# Redesigning a Nanobody Against a DUF4440 Domain Protein, Change by Change

The target is a DUF4440 domain-containing protein from Corallococcus: MASVDTDRQQLTALLEQYRRGFESLDVARLQALWDREYPQLLYVPQERARPIRGWVGISQYYDALRTHLERGSRMSLEDMALDVMGEVAFAFFTYHFEGERVDGAGTFTNDGRVSFVFHRKAGEWRAIHYHESAPGSR

The starting binder is a nanobody, numbered sequentially along the chain: QVQLVESGGGLVQAGGSLRLSCAASGSDLRLYWNGWYRQAPGKQRELVAAINPDGKIKYADSVKGRFTLSRDNAKNTVYLQMNSLKPEDTAVYYCNVEARFVYWGQGTQVTVSS

Backbone model:
């Protein structure tokens, strides 16, 4: 029987799955976060002028990770807030990412601020919405 | 999709000048480090000049005083003014943006004859 403590444990495991997926550029691990059948999937990456809608676009965004970076090496999440609201949950965090450029030009780093929405489907939590912004100047 | 298009390369005699342009689409250059790298045959790609969101610019020691980086926010374009060119400046020049990922243009050849 699910409880708020059980829900928080499952959602924390999904956030760790997200962290590890980016840390190692593990496309399958990132794709597995999502409810691919949810009709209103939305993914807003910090660098794109327009949002990505639907599963095909989200899957392709993750598929391209290895074309931009040789590897990931570190992904840390901070400023975590997690709120469970019945069948929907909201997470906020900031991240720091370190990886290696494909061109041999050394270490690449990136920071972001994330709002991540999950819903419960058949006893399991899955992602349905992701919004990421670049940190502001100064 | 994030795209970067370089232009302005070419052949020039030593002591001459060129101006490179990099027009970006699909992403806002103001949010990230962006600028120019170069790669000579058989060498690693190296930084030439880059600008950050705060407007701070860094240059490689080998080009300082000769090259000037600027950004036109309205056109989402970064420029590299290259003066007093030397044969050792010969390379393919790539612009980049270091956003969620590192995005590169296809490069523009600069050749400086002695």
């Amino acid at each position: 029987m699910a409880s708020v403590d059980t829900d928080r444990q499952q959602l924390t495991a999904l956030l760790e799955q997200y962290r590890r997926g980016f840390e190692s550029l593990d496309v399958a691990r990132l794709q597995a976060l999502w409810d691919r059948e949810y009709p209103q999937l939305l993914y807003v990456p910090q660098e794109r002028a327009r949002p990505i809608r639907g599963w095909v676009g989200i899957s392709q965004y993750y598929d391209a990770l290895r074309t931009h970076l040789e590897r990931g090496s570190r992904m840390s999440l901070e400023d975590m807030a997690l709120d469970v609201m019945g069948e929907v949950a909201f997470a906020f965090f900031t991240y720091h990412f370190e990886g290696e450029r494909v061109d041999g030009a050394g270490t690449f780093t990136n920071d972001g601020r994330v709002s991540f929405v999950f819903h419960r489907k058949a006893g399991e939590w899955r992602a349905i919405h992701y919004h990421e912004s670049a940190p502001g100047s100064r | 999709q994030v795209q970067l298009v370089e232009s302005g390369g070419g052949l020039v005699q030593a002591g001459g000048s060129l101006r490179l342009s990099c027009a970006a689409s699909g992403s806002d250059l103001r949010l990230y480090w962006n600028g120019w790298y170069r790669q000579a045959p058989g060498k690693q790609r190296e930084l030439v000049a880059a600008i950050n969101p705060d407007g701070k610019i860094k240059y490689a020691d080998s080009v300082k005083g000769r090259f000037t980086l600027s950004r036109d926010n309205a056109k989402n374009t970064v420029y590299l003014q290259m003066n007093s060119l030397k044969p050792e400046d010969t390379a393919v020049y790539y612009c980049n943006v270091e956003a969620r990922f590192v995005y590169w243009g296809q490069g523009t050849q600069v050749t400086v004859s002695s």

Every structure and outcome below is a model's computed view of the interface; nothing here has been measured in a laboratory.

## Step 1: Asp54Arg/Glu98Gly/Phe101Gly

Binder Asp54, in CDR2, only grazes target Arg138. In CDR3, Glu98 forms a salt bridge with target Arg101 and packs against Phe108, while Phe101 sits against Tyr61, Leu65, His68 and Leu69.

With Asp54Arg/Glu98Gly/Phe101Gly in place, the binder is predicted to fall far short of the working design, which stays unchanged. The model finds no dependable placement for the variant. Glycine has no side chain to replace either CDR3 contact, a likely factor, though the three changes cannot be separated.

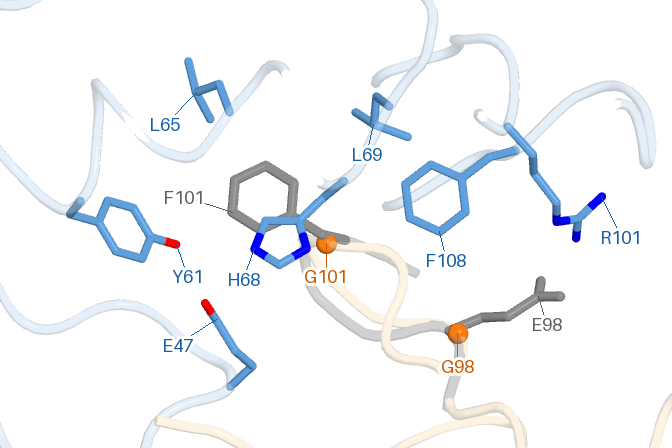
Phe101Gly and Glu98Gly laid onto the earlier pose, near target Tyr61, Leu65, His68, Leu69, Arg101 and Phe108; old side chains are gray, new ones orange and target residues blue. Each close-up shows one of several predicted models, with close polar atoms joined by dashes; the text follows the consensus of the predictions, so the two can differ.

## Step 2: Ser27Tyr/Tyr32Pro/Arg100Glu

In CDR1, Ser27 hydrogen-bonds to the backbone of target Glu47, and Tyr32 bonds to Gln46 and packs on Glu47. In CDR3, Arg100 packs on Phe22, Gln46, Glu47 and Tyr95, bonds to Tyr95 and pairs with the acid Glu132.

Ser27Tyr/Tyr32Pro/Arg100Glu likely makes a much looser binder than the working design, by prediction, and is not kept. Again the pose is lost. Arg100Glu puts a negative charge where the target offers Glu47 and Glu132, so repulsion probably contributes, but the blame may be shared.

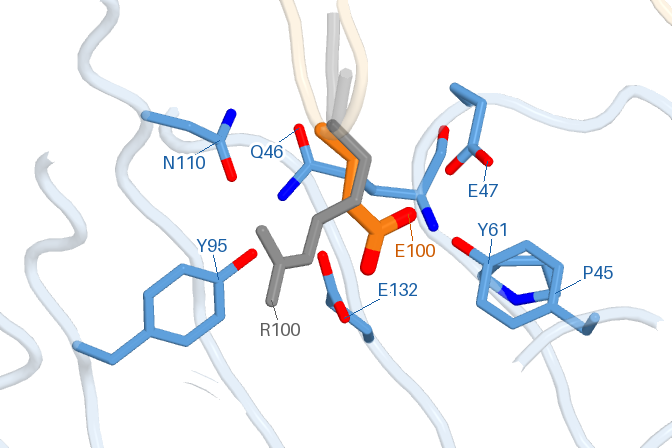
Arg100Glu laid onto the earlier pose, near target Gln46, Glu47, Tyr95 and Glu132.

## Step 3: Phe101Trp/Val102Asp/Tyr103Arg

These are three neighbors in CDR3. Phe101 lies against Tyr61, Leu65, His68 and Leu69; Val102 packs on target Arg101 and Phe108; Tyr103 hydrogen-bonds to Glu47 and packs on it and His68.

For Phe101Trp/Val102Asp/Tyr103Arg, predicted binding deteriorates sharply relative to the working design, which carries on as before. No reliable pose emerges, so there are no new contacts to read, and this result alone cannot say which change does the harm.

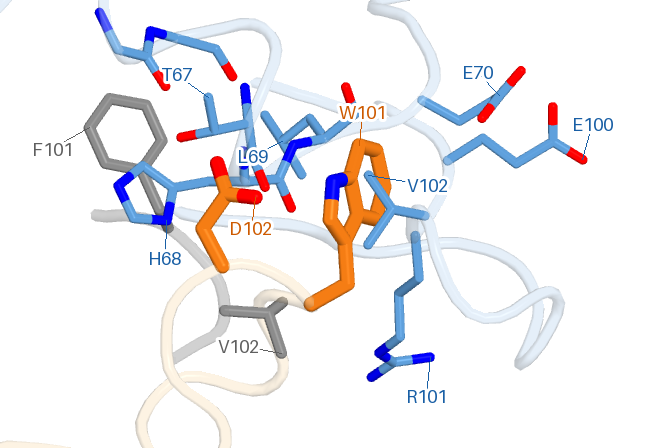
Phe101Trp and Val102Asp laid onto the earlier pose, near target Leu65, His68, Leu69 and Arg101.

## Step 4: Tyr103Lys

This change tests CDR3 position 103 alone. Tyr103 bonds to target Glu47 and packs on Glu47 and His68.

With Tyr103Lys in place, the binder is predicted to do far worse than the working design, and the tyrosine stays. The model cannot settle on a pose. Lysine could in principle attract Glu47, so the loss of the aromatic ring seems the likelier problem.

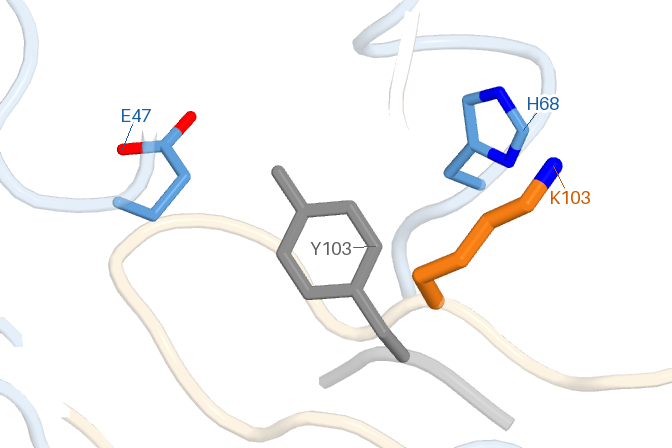
Tyr103Lys beside target Glu47 and His68.

## Step 5: Arg100Lys

Arg100, in CDR3, packs on target Phe22, Gln46, Glu47 and Tyr95, bonds to Tyr95 and pairs with Glu132. Lysine keeps the positive charge.

Arg100Lys likely makes the binder looser than the working design, according to the model, so arginine remains. Lys100 retains the salt bridge, the bond to Tyr95 and the packing on Phe22 and Tyr95, but no longer packs on Gln46 or Glu47. Its smaller charged group probably covers less of the target.

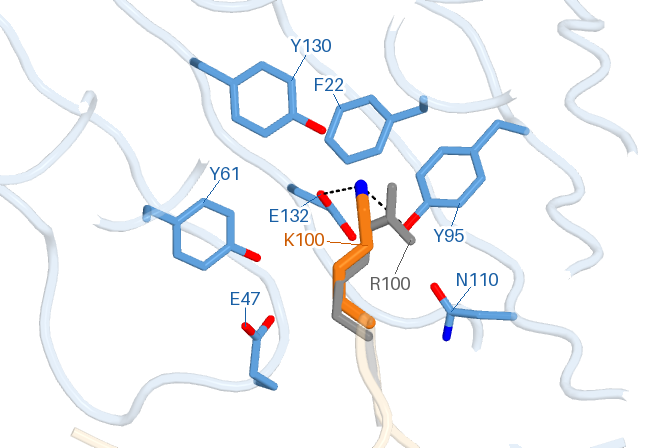
Arg100Lys near target Phe22, Glu47, Tyr95 and Glu132.

## Step 6: Pro53Val/Glu98Pro/Arg100Lys

The same lysine now comes with two companions. Pro53, in CDR2, has no steady target contact; Glu98 pairs with target Arg101 and packs on Phe108; Arg100 has the contacts described in the previous step.

For Pro53Val/Glu98Pro/Arg100Lys, binding is predicted to deteriorate greatly against the working design, which is retained. The pose is lost, unlike with Arg100Lys alone, so the added changes appear to matter. Proline cannot supply the negative charge that faces Arg101, one plausible cause.

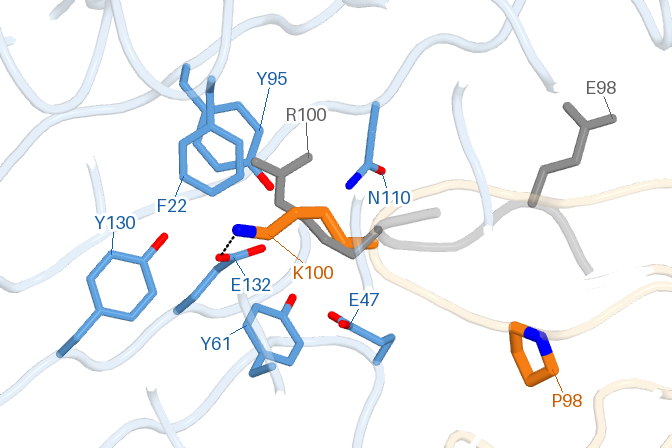
Arg100Lys and Glu98Pro, with target Phe22, Glu47, Tyr95 and Glu132 drawn.

## Step 7: Arg100Tyr

Position 100 is tested alone once more, this time exchanging arginine's charge, and its pairing with target Glu132, for an aromatic ring.

With Arg100Tyr in place, the binder is predicted to underperform the working design by a wide margin, so Arg100 stays. No trustworthy pose appears. Tyrosine is neutral here and cannot form a salt bridge with Glu132, which probably hurts in this acidic part of the site.

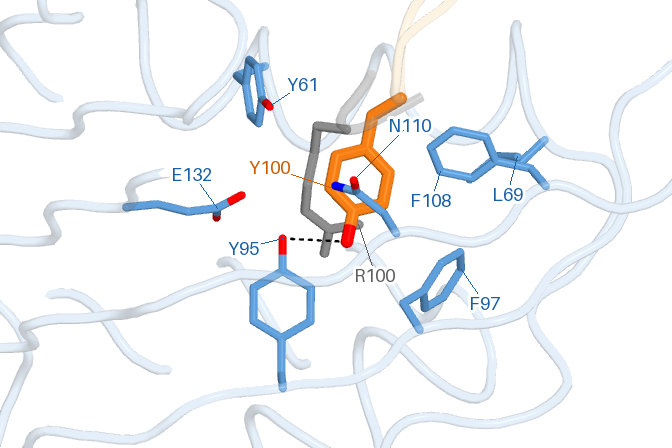
Arg100Tyr near target Tyr61, Tyr95, Asn110 and Glu132.

## Step 8: Phe101Tyr

Phe101, in CDR3, packs on target Tyr61, Leu65, His68 and Leu69. Tyrosine keeps the ring and adds a hydroxyl group.

Phe101Tyr likely makes a far tighter binder than the working design, the model predicts, and is carried forward. Tyr101 keeps all the old packing, adds Ala64 and hydrogen-bonds to the backbone of Tyr61. Val102 also gains a backbone bond with His68, while Arg100 loses its salt bridge with Glu132. The extra polar contact on a preserved ring may outweigh that loss.

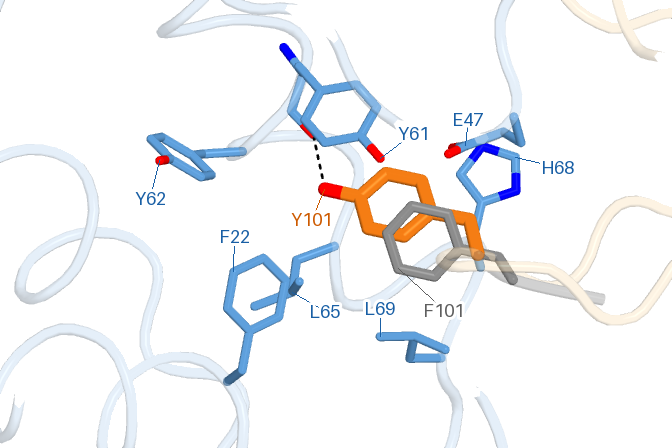
Phe101Tyr near target Tyr61, Leu65, His68 and Leu69.

## Step 9: Trp33Glu/Tyr101Trp/Val102Pro

Trp33, in CDR1, only grazes target Arg101. Tyr101 has the contacts just gained, and Val102 makes backbone bonds with His68 and packs on Phe108.

For Trp33Glu/Tyr101Trp/Val102Pro, predicted binding improves on the working design, and all three changes are kept. Glu33 makes no steady contact. Trp101 reaches Phe22, Leu65, His68, Leu69 and Phe97 and bonds to Tyr61; Pro102 packs on His68, Leu69, Arg101 and Phe108. Broader nonpolar contact plausibly helps, but the credit cannot be divided.

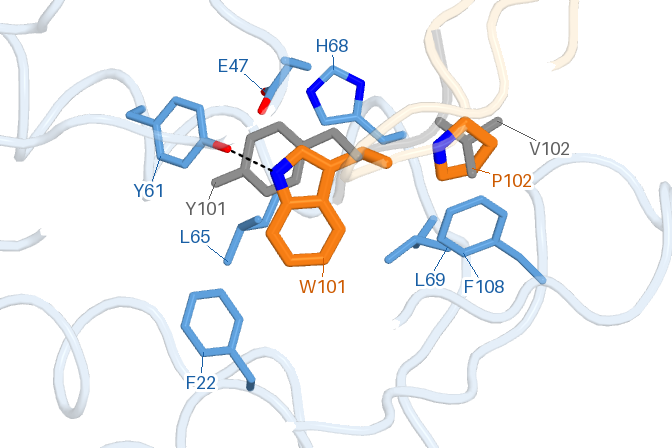
Tyr101Trp and Val102Pro near target Phe22, Leu65, His68, Leu69 and Phe108.

## Step 10: Tyr32Trp/Asn34Ser

Both positions are in CDR1. Tyr32 hydrogen-bonds to and packs on target Gln46 and Glu47; Asn34 has no steady target contact.

With Tyr32Trp/Asn34Ser in place, the binder is predicted to outbind the working design, and both changes are carried forward. Trp32 still packs on Gln46 and Glu47 but gives up the hydrogen bonds, and Ser34 touches nothing steadily. Tryptophan's larger ring may compensate, though the listed contacts do not really explain the gain.

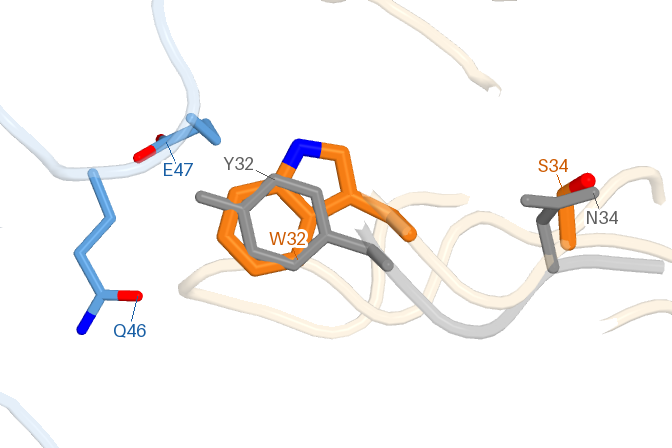
Tyr32Trp and Asn34Ser, with target Gln46 and Glu47 drawn.

## Step 11: Gly26Trp/Arg100Asn/Tyr103His

Gly26, in CDR1, shares a backbone bond with target Ala49. In the working design, Arg100 again pairs with Glu132, bonds to Tyr95 and Asn110, and packs on Gln46, Glu47 and Tyr95. Tyr103 still bonds to Glu47 and packs on it and His68.

Gly26Trp/Arg100Asn/Tyr103His likely makes the binder looser than the working design, by prediction, and is dropped. Trp26 adds packing on Glu47 and Arg48, and Asn100 forms several hydrogen bonds, but the salt bridge is gone. His103 keeps the packing without the bond to Glu47. Losing arginine's charge may cost more than the new contacts return.

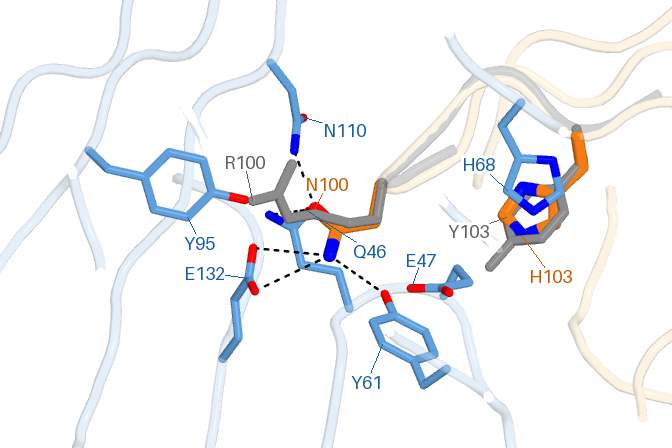
Arg100Asn and Tyr103His near target Gln46, Glu47, His68, Tyr95 and Glu132.

## Step 12: Gly26Tyr/Glu98Asp/Pro102Phe

Gly26 makes its backbone bond with Ala49, Glu98 pairs with target Arg101 and packs on Phe108, and Pro102 packs on His68, Leu69, Arg101 and Phe108.

For Gly26Tyr/Glu98Asp/Pro102Phe, binding is predicted to deteriorate markedly relative to the working design, which stands. The pose becomes unreliable. Aspartate preserves the charge but is shorter, and phenylalanine is bulkier than proline; either could disturb the fit, and the result does not say which.

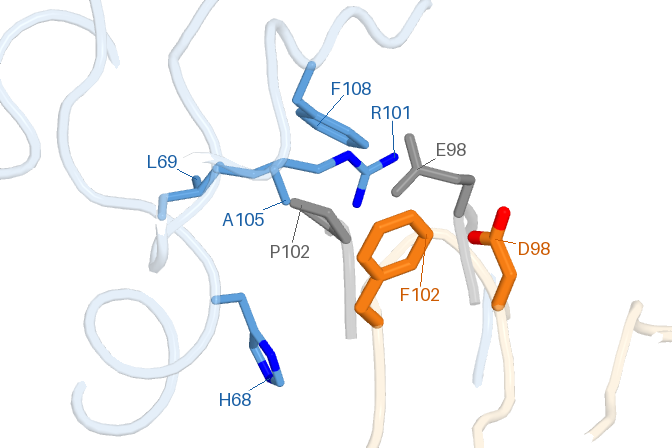
Pro102Phe and Glu98Asp near target His68, Leu69, Arg101 and Phe108.

## Step 13: Tyr103Thr

Tyr103 is changed alone again, putting at stake its bond to Glu47 and its packing on Glu47 and His68.

With Tyr103Thr in place, the binder is predicted to fall well behind the working design, so tyrosine is retained. Here a pose survives, but Thr103 merely brushes His68, and neighboring Trp104 loses its packing there too. Threonine is small and has no ring to cover this surface.

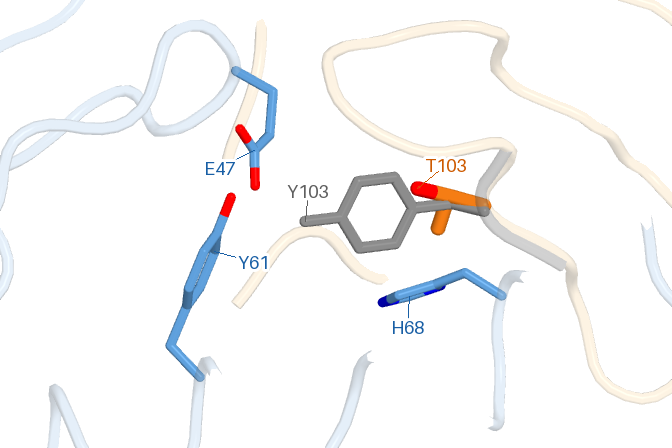
Tyr103Thr near target Glu47, Tyr61 and His68.

## Step 14: Gly26Trp/Glu98Tyr

Gly26 contributes its backbone bond to Ala49; Glu98 contributes its salt bridge with target Arg101 and packing on Phe108.

Gly26Trp/Glu98Tyr likely makes a much looser binder than the working design, the model predicts, and neither change is kept. Trp26 preserves the backbone bond. Tyr98 packs on Arg101 and Phe108 and bonds to the backbone of Val102, but cannot replace the salt bridge. Binder contacts with Asp103, Gly104 and Ala105 also shift.

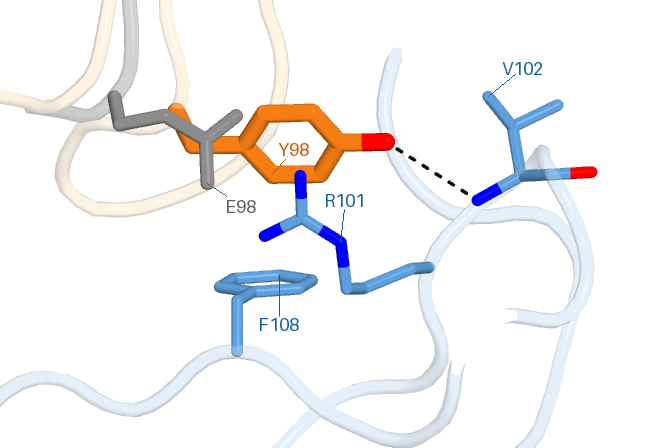
Glu98Tyr near target Arg101, Val102 and Phe108.

## Step 15: Glu98Tyr

The CDR3 change now stands alone, with Gly26 restored.

For Glu98Tyr, predicted binding deteriorates severely relative to the working design, so Glu98 stays. Tyr98 still packs on Arg101 and Phe108, and Glu33 even forms a salt bridge with Arg101. That does not rescue the prediction, suggesting that a negative charge is needed at position 98 itself. Framework contacts with Asp103, Gly104 and Ala105 are lost as well.

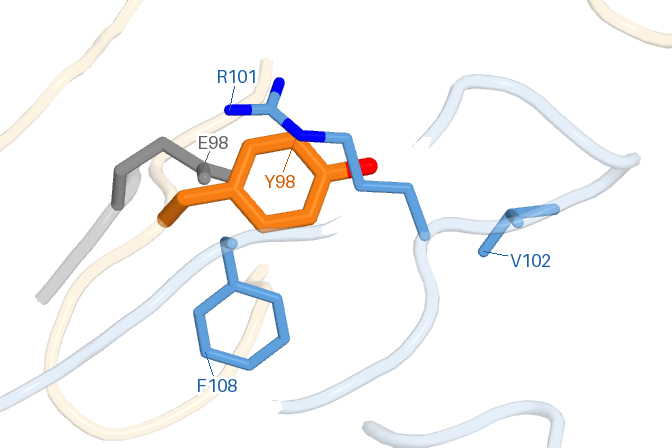
Glu98Tyr alone, near target Arg101, Val102 and Phe108.

## The design that emerges

The best design is the one reached at Step 10, carrying Tyr32Trp/Trp33Glu/Asn34Ser/Phe101Trp/Val102Pro. It is predicted to bind far better than the starting nanobody: QVQLVESGGGLVQAGGSLRLSCAASGSDLRLWESGWYRQAPGKQRELVAAINPDGKIKYADSVKGRFTLSRDNAKNTVYLQMNSLKPEDTAVYYCNVEARWPYWGQGTQVTVSS

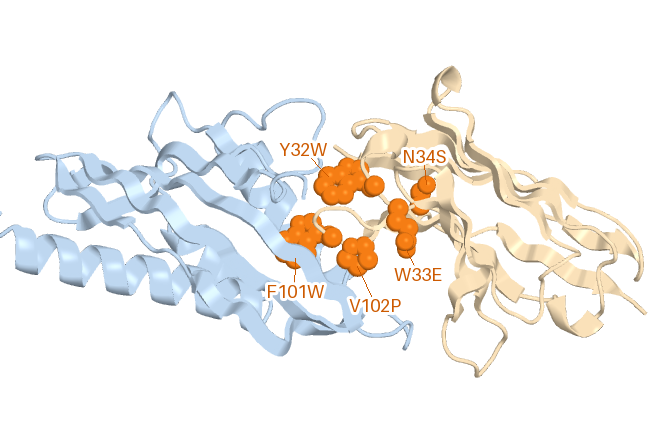
The whole final complex, with the target pale blue, the binder pale orange and side chains that differ from the start shown as orange spheres.

## What this target wants from a binder

The predictions favor a CDR3 that carries most of the interface. Position 101 wants a large aromatic side chain against target Leu65, His68 and Leu69: tyrosine helps on its own, and tryptophan succeeds alongside Trp33Glu and Val102Pro, though it fails in different company. Position 103 favors tyrosine, since lysine and threonine each fail badly alone. Position 100 favors arginine, whose charge and size suit Glu132 and the surrounding surface; lysine is the milder loss, tyrosine the greater.

Position 98 favors glutamate opposite target Arg101. Tyrosine is clearly poor there, while glycine, proline and aspartate fail only in combinations, so their individual effects remain uncertain. Proline at 102 and tryptophan at 32 belong to successful combinations, which makes them promising rather than proven. Large residues at position 26 appear only in unsuccessful combinations and offer no demonstrated benefit.

The predictions advise against removing the CDR3 rings, placing negative charge at position 100, or trading the charge at 98 for packing alone. They also show that counting contacts is not enough: a variant can gain several and still be predicted to bind worse.